Designing a nanobody against a FimD/PapC C-terminal domain

The chosen site on the FimD/PapC C-terminal domain-containing protein from Citrobacter freundii posed a mixed chemical problem. A leucine, an isoleucine and a tyrosine lay on strands beside polar, partly acidic loops, so a nanobody had to cover greasy surface without leaving buried polar groups unpaired. All structures and changes in binding described here were computed, and none was measured.

Target: MVPRDGAVVKVTFATQQGQSVFVTLRRSDNSFIPLGANILNEQGESVGAMGQAGRAFLRGIEQRGSLKVIWGSDAASYCDVSYQIPDAPAMIGKSIRLETLICQMPGAGK

Starting nanobody: EVQLVESGGGVVQPGGSLRLSCVASRIIFGPFARAWYRQTPGNQRDWLATIISFGLALYADSVKGRFTVSRDNAKNTVYLQMNSLRPEDTALYYCRDNQNGYWGQGTLVTVSS

This is the structural model for those sequences.
């Protein structure tokens, strides 16, 4: 029995609660990542924002993947970071803690 | 609250092109991400492309080189240009506000040989 039209709010992709993660990010060019920079997954969904001291709390991320950290209005105001959550990760309370990761600036990684 | 309305779907022959539009009900300032997904019967919605407020575009491998996402901020509209269409591109196409998780109602694309 399918729901009748008009009442449909169907999300047919699996909506999973991803993992919650604390991480520290540093830019590869030794510049600061601005406070409040938006952190996106590979599909461009926001998973968190940069906090102070390069720290971020991320929600809904997969076991491994890439993130795009974006802080400005021009095409060079972002960096990319790869991550993998280990099988037995360090924890802070109920959240995973990852080691510091390097966020690679566009065009600078020759 | 933002409402999204897709348009531009229709029937095309293989190798043809269509341009879909997604209009948001309110102008959104600041960084936003708008995405396109598609769904075939019995399957989950597949992500296709995302455009971010400064024009950076992200694509699924399955559509790179054939599909282009773009935007017109003055009209609060995002487009999906679909070229070299194939029968497997037949689907209901959805626009999504990836910042807030809102979905449009979808527009049907049929590629029929």
């Amino acid at each position: 029995m399918v729901p009748r039209d008009g009442a449909v709010v169907k999300v047919t992709f699996a909506t999973q609660q991803g993992q919650s993660v604390f991480v520290t990010l540093r830019r590869s060019d030794n510049s600061f990542i601005p406070l409040g920079a938006n952190i996106l997954n590979e599909q461009g969904e926001s998973v968190g924002a940069m906090g102070q001291a390069g720290r971020a709390f991320l929600r809904g991320i997969e076991q491994r993947g890439s993130l795009k950290v974006i802080w400005g209005s021009d095409a060079a105001s972002y960096c990319d970071v790869s991550y993998q959550i280990p099988d037995a990760p360090a924890m802070i309370g109920k959240s995973i803690r990852l080691e510091t990761l390097i966020c690679q600036m566009p065009g600078a990684g020759k | 609250e933002v409402q999204l309305v897709e348009s531009g779907g229709g029937v095309v022959q293989p190798g043809g092109s269509l341009r879909l539009s997604c209009v948001a009900s309110r102008i959104i300032f600041g960084p936003f991400a708008r995405a396109w997904y598609r769904q075939t019967p019995g399957n989950q919605r597949d992500w296709l492309a995302t455009i971010i407020s400064f024009g950076l575009a992200l694509y699924a491998d399955s559509v790179k080189g054939r599909f282009t996402v773009s935007r017109d901020n003055a009209k609060n509209t995002v487009y999906l240009q679909m070229n070299s269409l194939r029968p497997e591109d037949t689907a209901l196409y959805y626009c999504r506000d990836n910042q807030n998780g809102y979905w449009g109602q979808g527009t049907l694309v049929t590629v029929s040989s």

Numbering runs sequentially along each chain rather than by an antibody scheme. Each mutant was made from the current lead and compared with it, and residues belong to the nanobody unless assigned to the target.

1. The first mutant combined G30E and A33P in CDR1 with S53T in CDR2. Of the old residues, only A33 had reached the target, grazing its G44. Predicted affinity increased greatly, making this the current lead. The nanobody shifted, setting P33 against target L40 and T53 against target S73, while E30 stayed unengaged. In CDR3, N98 gained backbone pairing with target S46, and Q99 hydrogen-bonded to target N38 and S46. Proline may have both covered the leucine and stiffened CDR1.

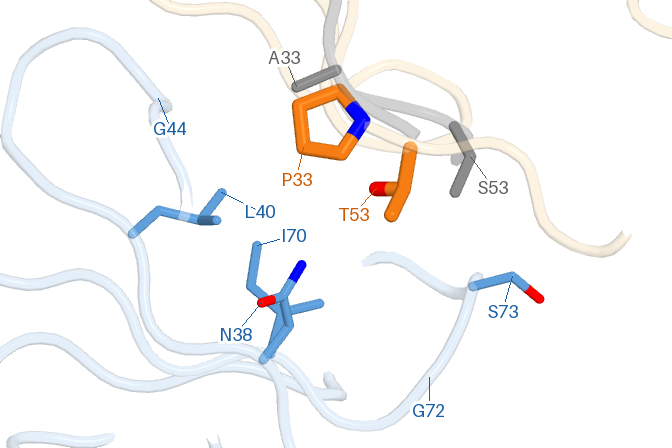
A33P and S53T near target L40, G44 and S73, with old side chains gray, new ones orange and target residues blue. Only one of the repeated predictions is pictured each time, with dashes for its possible hydrogen bonds; the discussion ignores those that don't recur across predictions.

2. Next came I28L, P31I and F54E. I28 and P31 had lacked lasting contacts, and F54 had only brushed target S73. This was a better predicted binder and became the current lead. I31 lay against target I70 and G72, while L28 and E54 stayed clear. Added hydrophobic cover was a plausible reason, though no edit was isolated.

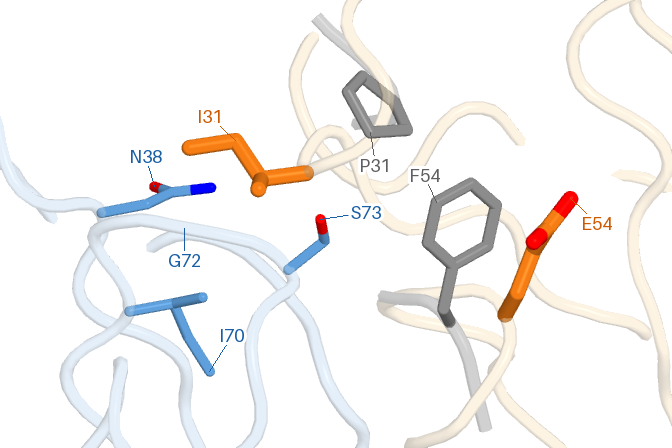
P31I and F54E near target I70, G72 and S73, with the old binder overlaid on the new pose.

3. I31T, N98E and Q99N altered the contact with target I70 and both CDR3 amides. N98 had hydrogen-bonded to the backbone of target Q43, G44 and S46, and Q99 to target N38 and S46. Predicted affinity decreased sharply, and the mutant could not be placed reliably. E98 may have been repelled by target E45, and N99 may have been too short.

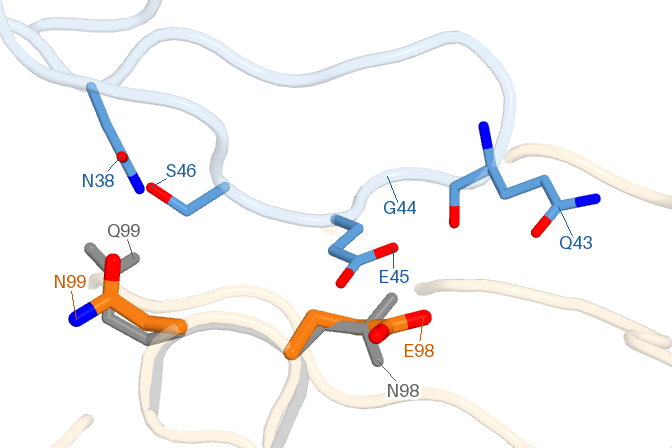
N98E and Q99N overlaid on the earlier pose, near target N38 and Q43 to S46.

4. I31Y, L56H and N98R replaced residues touching, respectively, target I70, target K68 and Y78, and the target's Q43–S46 loop. The set was predicted to diminish binding greatly, leaving the pose uncertain. With both charges now tried at 98, a small neutral amide seemed to suit that loop better, although the accompanying edits could have been responsible.

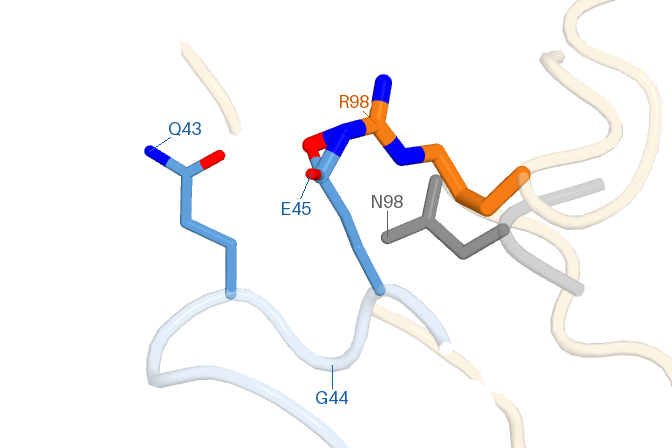
N98R beside target Q43, G44 and E45.

5. This mutant carried I31L, T53R and R96G. I31 had met target I70, T53 had met target S73, and R96 in CDR3 had formed a salt bridge with target E45. It was a far poorer predicted binder, with no dependable pose. Glycine could not supply that bridge, which may have mattered most.

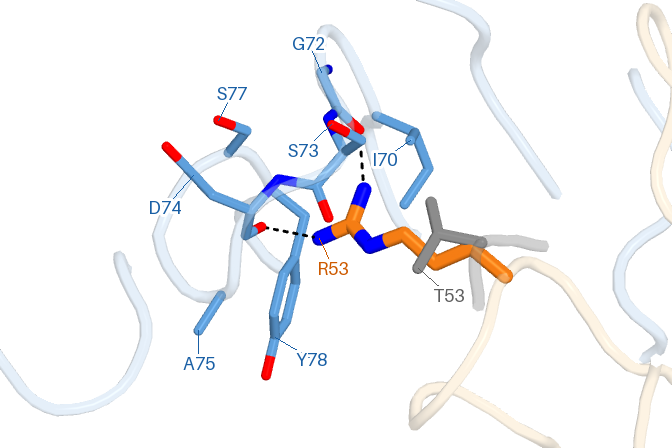
T53R near target I70, S73, D74 and Y78.

6. E30D, I31N and P33I reworked CDR1. In the current lead, E30 hydrogen-bonded to target S73, while I31 and P33 covered target I70 and L40. Predicted affinity fell steeply. D30 and N31 disengaged, and N98 and Q99 lost their bonds to target S46. I33 still reached target L40, so touching that leucine was apparently not enough.

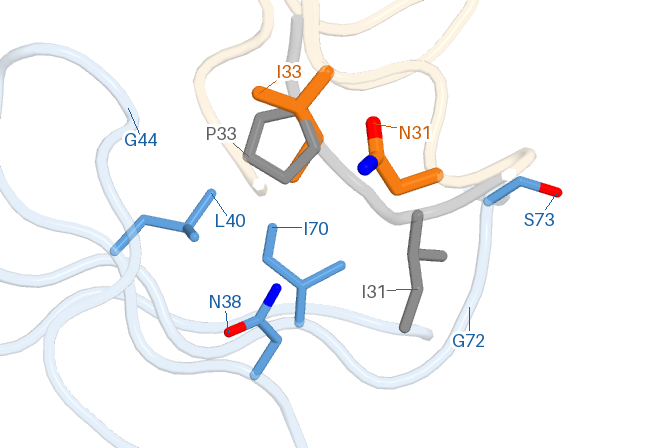
P33I and I31N near target L40, I70 and G72.

7. E30D was then paired with T53N and G55R. E30 and T53 had both touched target S73, whereas G55 had been free. Predicted binding was essentially unchanged, and the current lead was kept. N53 still met target S73, but D30 and I31 lost their contacts. R55 settled against the target's acidic D74, perhaps compensating.

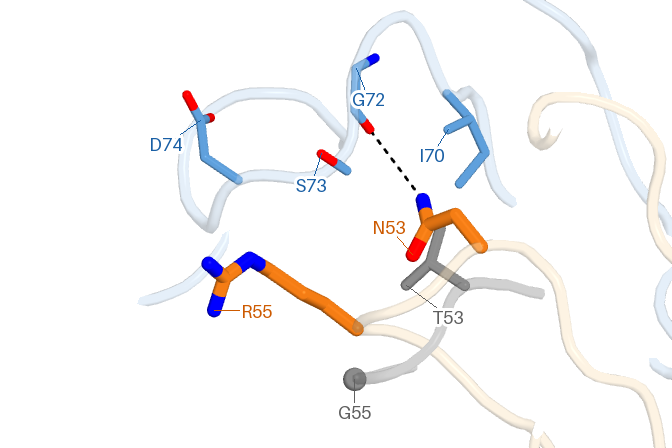
T53N and G55R near target S73 and D74.

8. E30S, P33L and R96G replaced the partners of target S73, L40 and E45. The result was a much poorer predicted binder. It sat in a different pose, with none of the new residues holding the target. Losing the salt bridge and the rigid proline together may have unseated it.

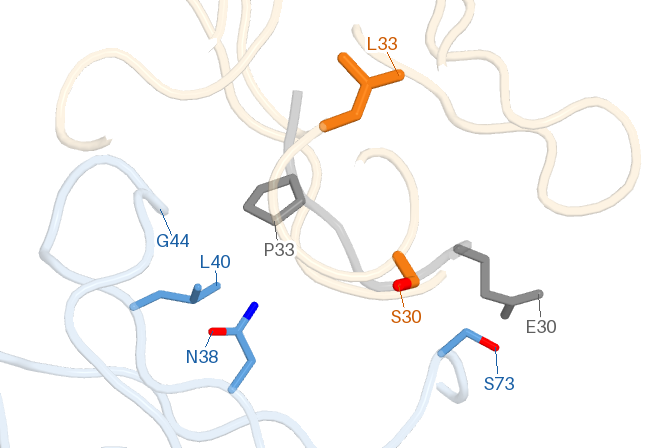
P33L and E30S near target L40 and S73.

9. P33A and E54F restored starting residues, alongside T53N. P33 had covered target L40, T53 had met target S73, and E54 had been unengaged. Predicted affinity dropped heavily. In a shifted pose, F54 spread over target I70, S73–A75 and Y78, and F32 reached target N38, L40 and I70. However, A33 only skimmed target G44, and E30, I31 and N53 lost hold. The aromatic contacts apparently could not replace the earlier fit.

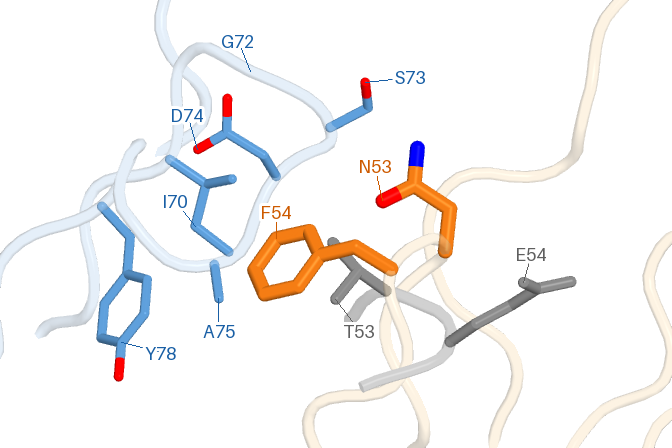
E54F and T53N near target I70, S73, D74 and Y78.

10. E30D, T53N and E54F changed both partners of target S73 and the idle E54. These edits were predicted to diminish binding. N53 hydrogen-bonded to the backbone of target G72, and F54 lay along target S73–A75 and Y78, but D30 and I31 disengaged. Since mutant 7 shared E30D and T53N, either F54 was a liability or R55 had been helping.

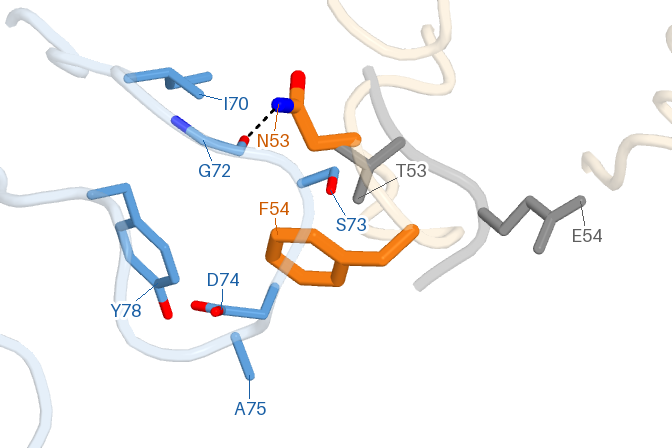
T53N and E54F near target G72, S73 and Y78.

11. T53Q, L56N and L58N all lay in CDR2. T53 had met target S73, L56 had rested on target K68 and Y78, and L58 had skirted target N41–G44 and K68. Predicted affinity decreased greatly, and no trustworthy pose emerged. Leucine probably suited the lysine's hydrocarbon stem and the tyrosine ring better than an amide did.

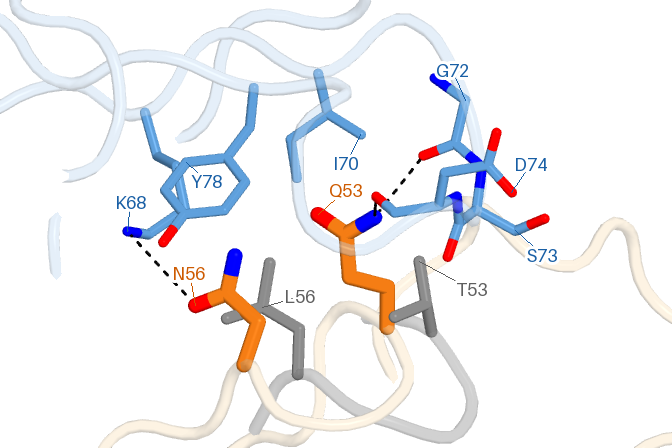
T53Q and L56N near target K68, S73 and Y78.

12. L58Y, R96Y and Q99H altered the light contact with the target's N41–G44 loop, the bridge to its E45, and the bonds to its N38 and S46. This was a far poorer predicted binder whose placement was unresolved. The rings probably could not reproduce the charge of arginine or the reach of glutamine.

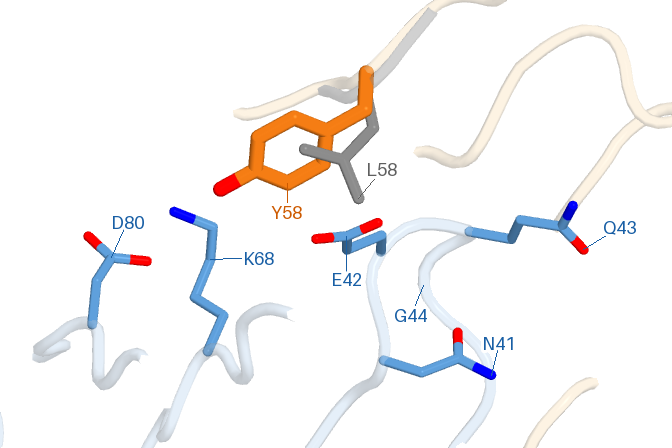
L58Y overlaid on the earlier pose, near target N41 to G44 and K68.

13. I31H, L58Y and R96H put rings where the old residues had met target I70, N41–G44 and E45. The combination was predicted to weaken binding severely, and its pose was doubtful. Histidine, shorter than arginine and mostly neutral, was probably a poor partner for target E45.

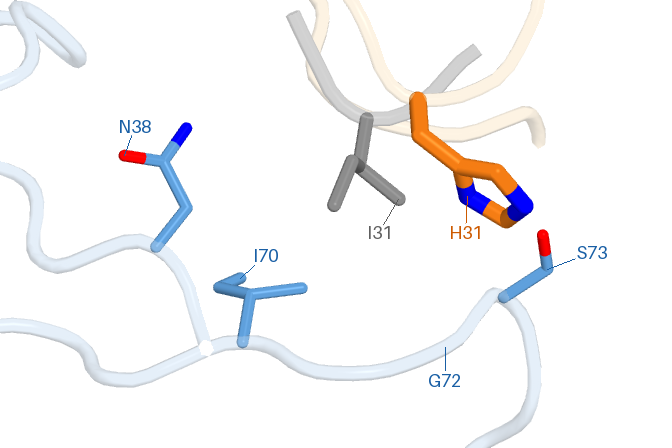
I31H near target N38, I70 and G72.

14. I52V, L56K and N98L came together. I52 had covered target L40 and I70, L56 had met target K68 and Y78, and N98 had bonded to the target's loop backbone. Predicted affinity plunged, with no convincing pose. K56 may have been repelled by target K68, and leucine's side chain could not form hydrogen bonds.

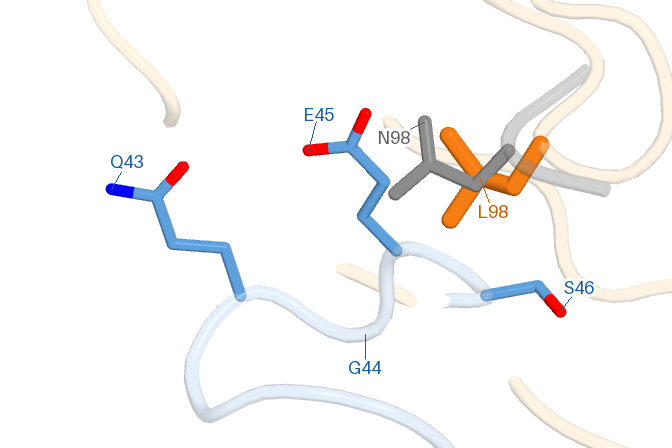
N98L overlaid on the earlier pose, near target Q43 to S46.

15. P33Y, L56R and L58V replaced residues beside target L40, K68 and N41–G44. Binding was predicted to be much weaker, and the nanobody could not be positioned with confidence. Tyrosine may have crowded target L40, while arginine again put positive charge near target K68.

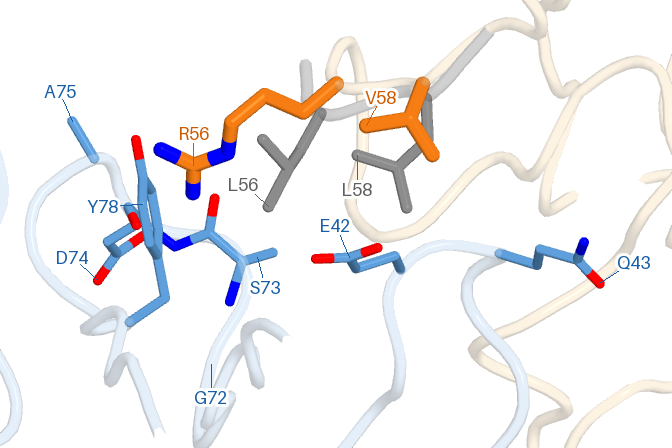
L56R and L58V overlaid on the earlier pose, near target E42, Q43 and Y78.

16. I52A, L58P and Q99K changed the cover over target L40 and I70, the light contact with its N41–G44 loop, and the bonds to its N38 and S46. A far poorer predicted binder resulted, with an uncertain pose. Alanine probably left a hydrophobic gap, and proline may have distorted CDR2.

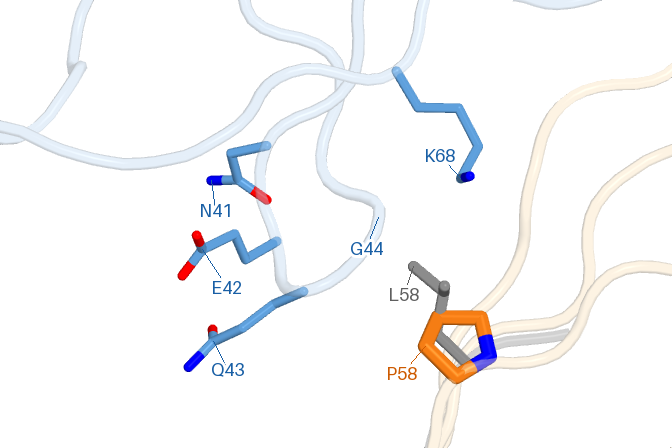
L58P overlaid on the earlier pose, near target N41 to G44 and K68.

17. F29S, F32H and R34I changed CDR1 residues that had no persistent contact with the target. They were predicted to boost binding, and the mutant became the current lead. The new residues also stayed clear, but I31 extended to target W71 and S73, while I52 left target I70. The contacts did not fully explain the gain, which may have come from reshaping CDR1.

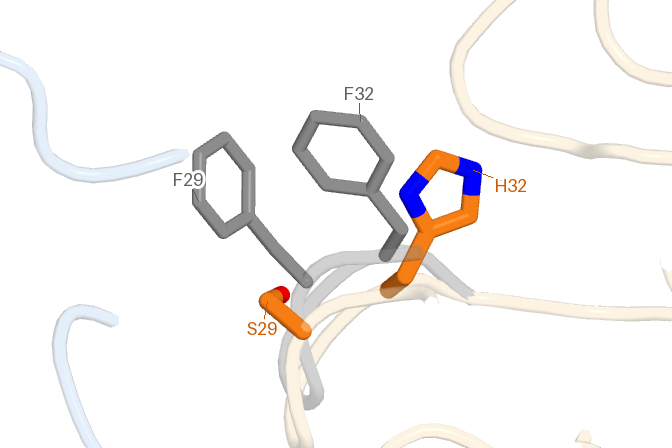
F29S and F32H, with no target residue close enough to be drawn.

Mutant 17 was the best design overall, carrying forward the edits of mutants 1 and 2. It was a far better predicted binder than the start, with a confidently modelled interface.

Final nanobody: EVQLVESGGGVVQPGGSLRLSCVASRILSEIHPIAWYRQTPGNQRDWLATIITEGLALYADSVKGRFTVSRDNAKNTVYLQMNSLRPEDTALYYCRDNQNGYWGQGTLVTVSS

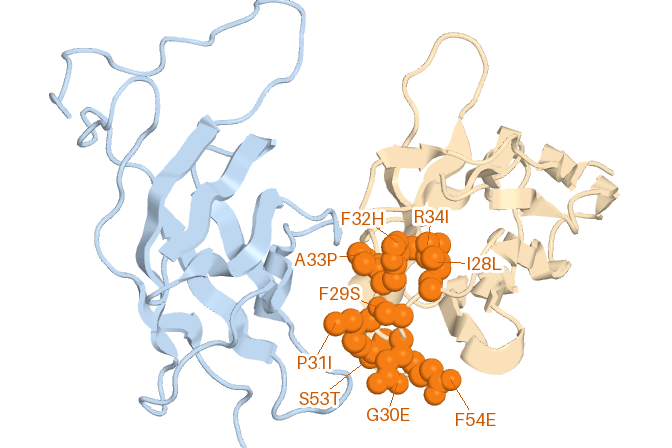
The final complex, with the target pale blue, the nanobody pale orange and side chains that differ from the start as orange spheres.

Because edits always came in groups, the preferences at single positions remain inferences. On the strands, the predictions favored compact hydrophobic side chains: I31 over target I70, P33 and I52 over target L40, and L56 against target K68 and Y78. Along the target's acidic loop, they favored a long cation at 96 for target E45, and neutral amides at 98 and 99 for the loop backbone and target N38 and S46. W47 and T50, never varied, bonded to the backbone of target Q43. E30 and T53 met target S73, though both could be replaced without predicted loss when R55 was present.

The predictions disfavored mutants that replaced P33, R96, N98 or Q99, shrank I52, swapped out L58, made position 56 polar or positive, restored F54, or exchanged I31 for any residue tried. They favored keeping this core while adjusting the CDR1 residues around it.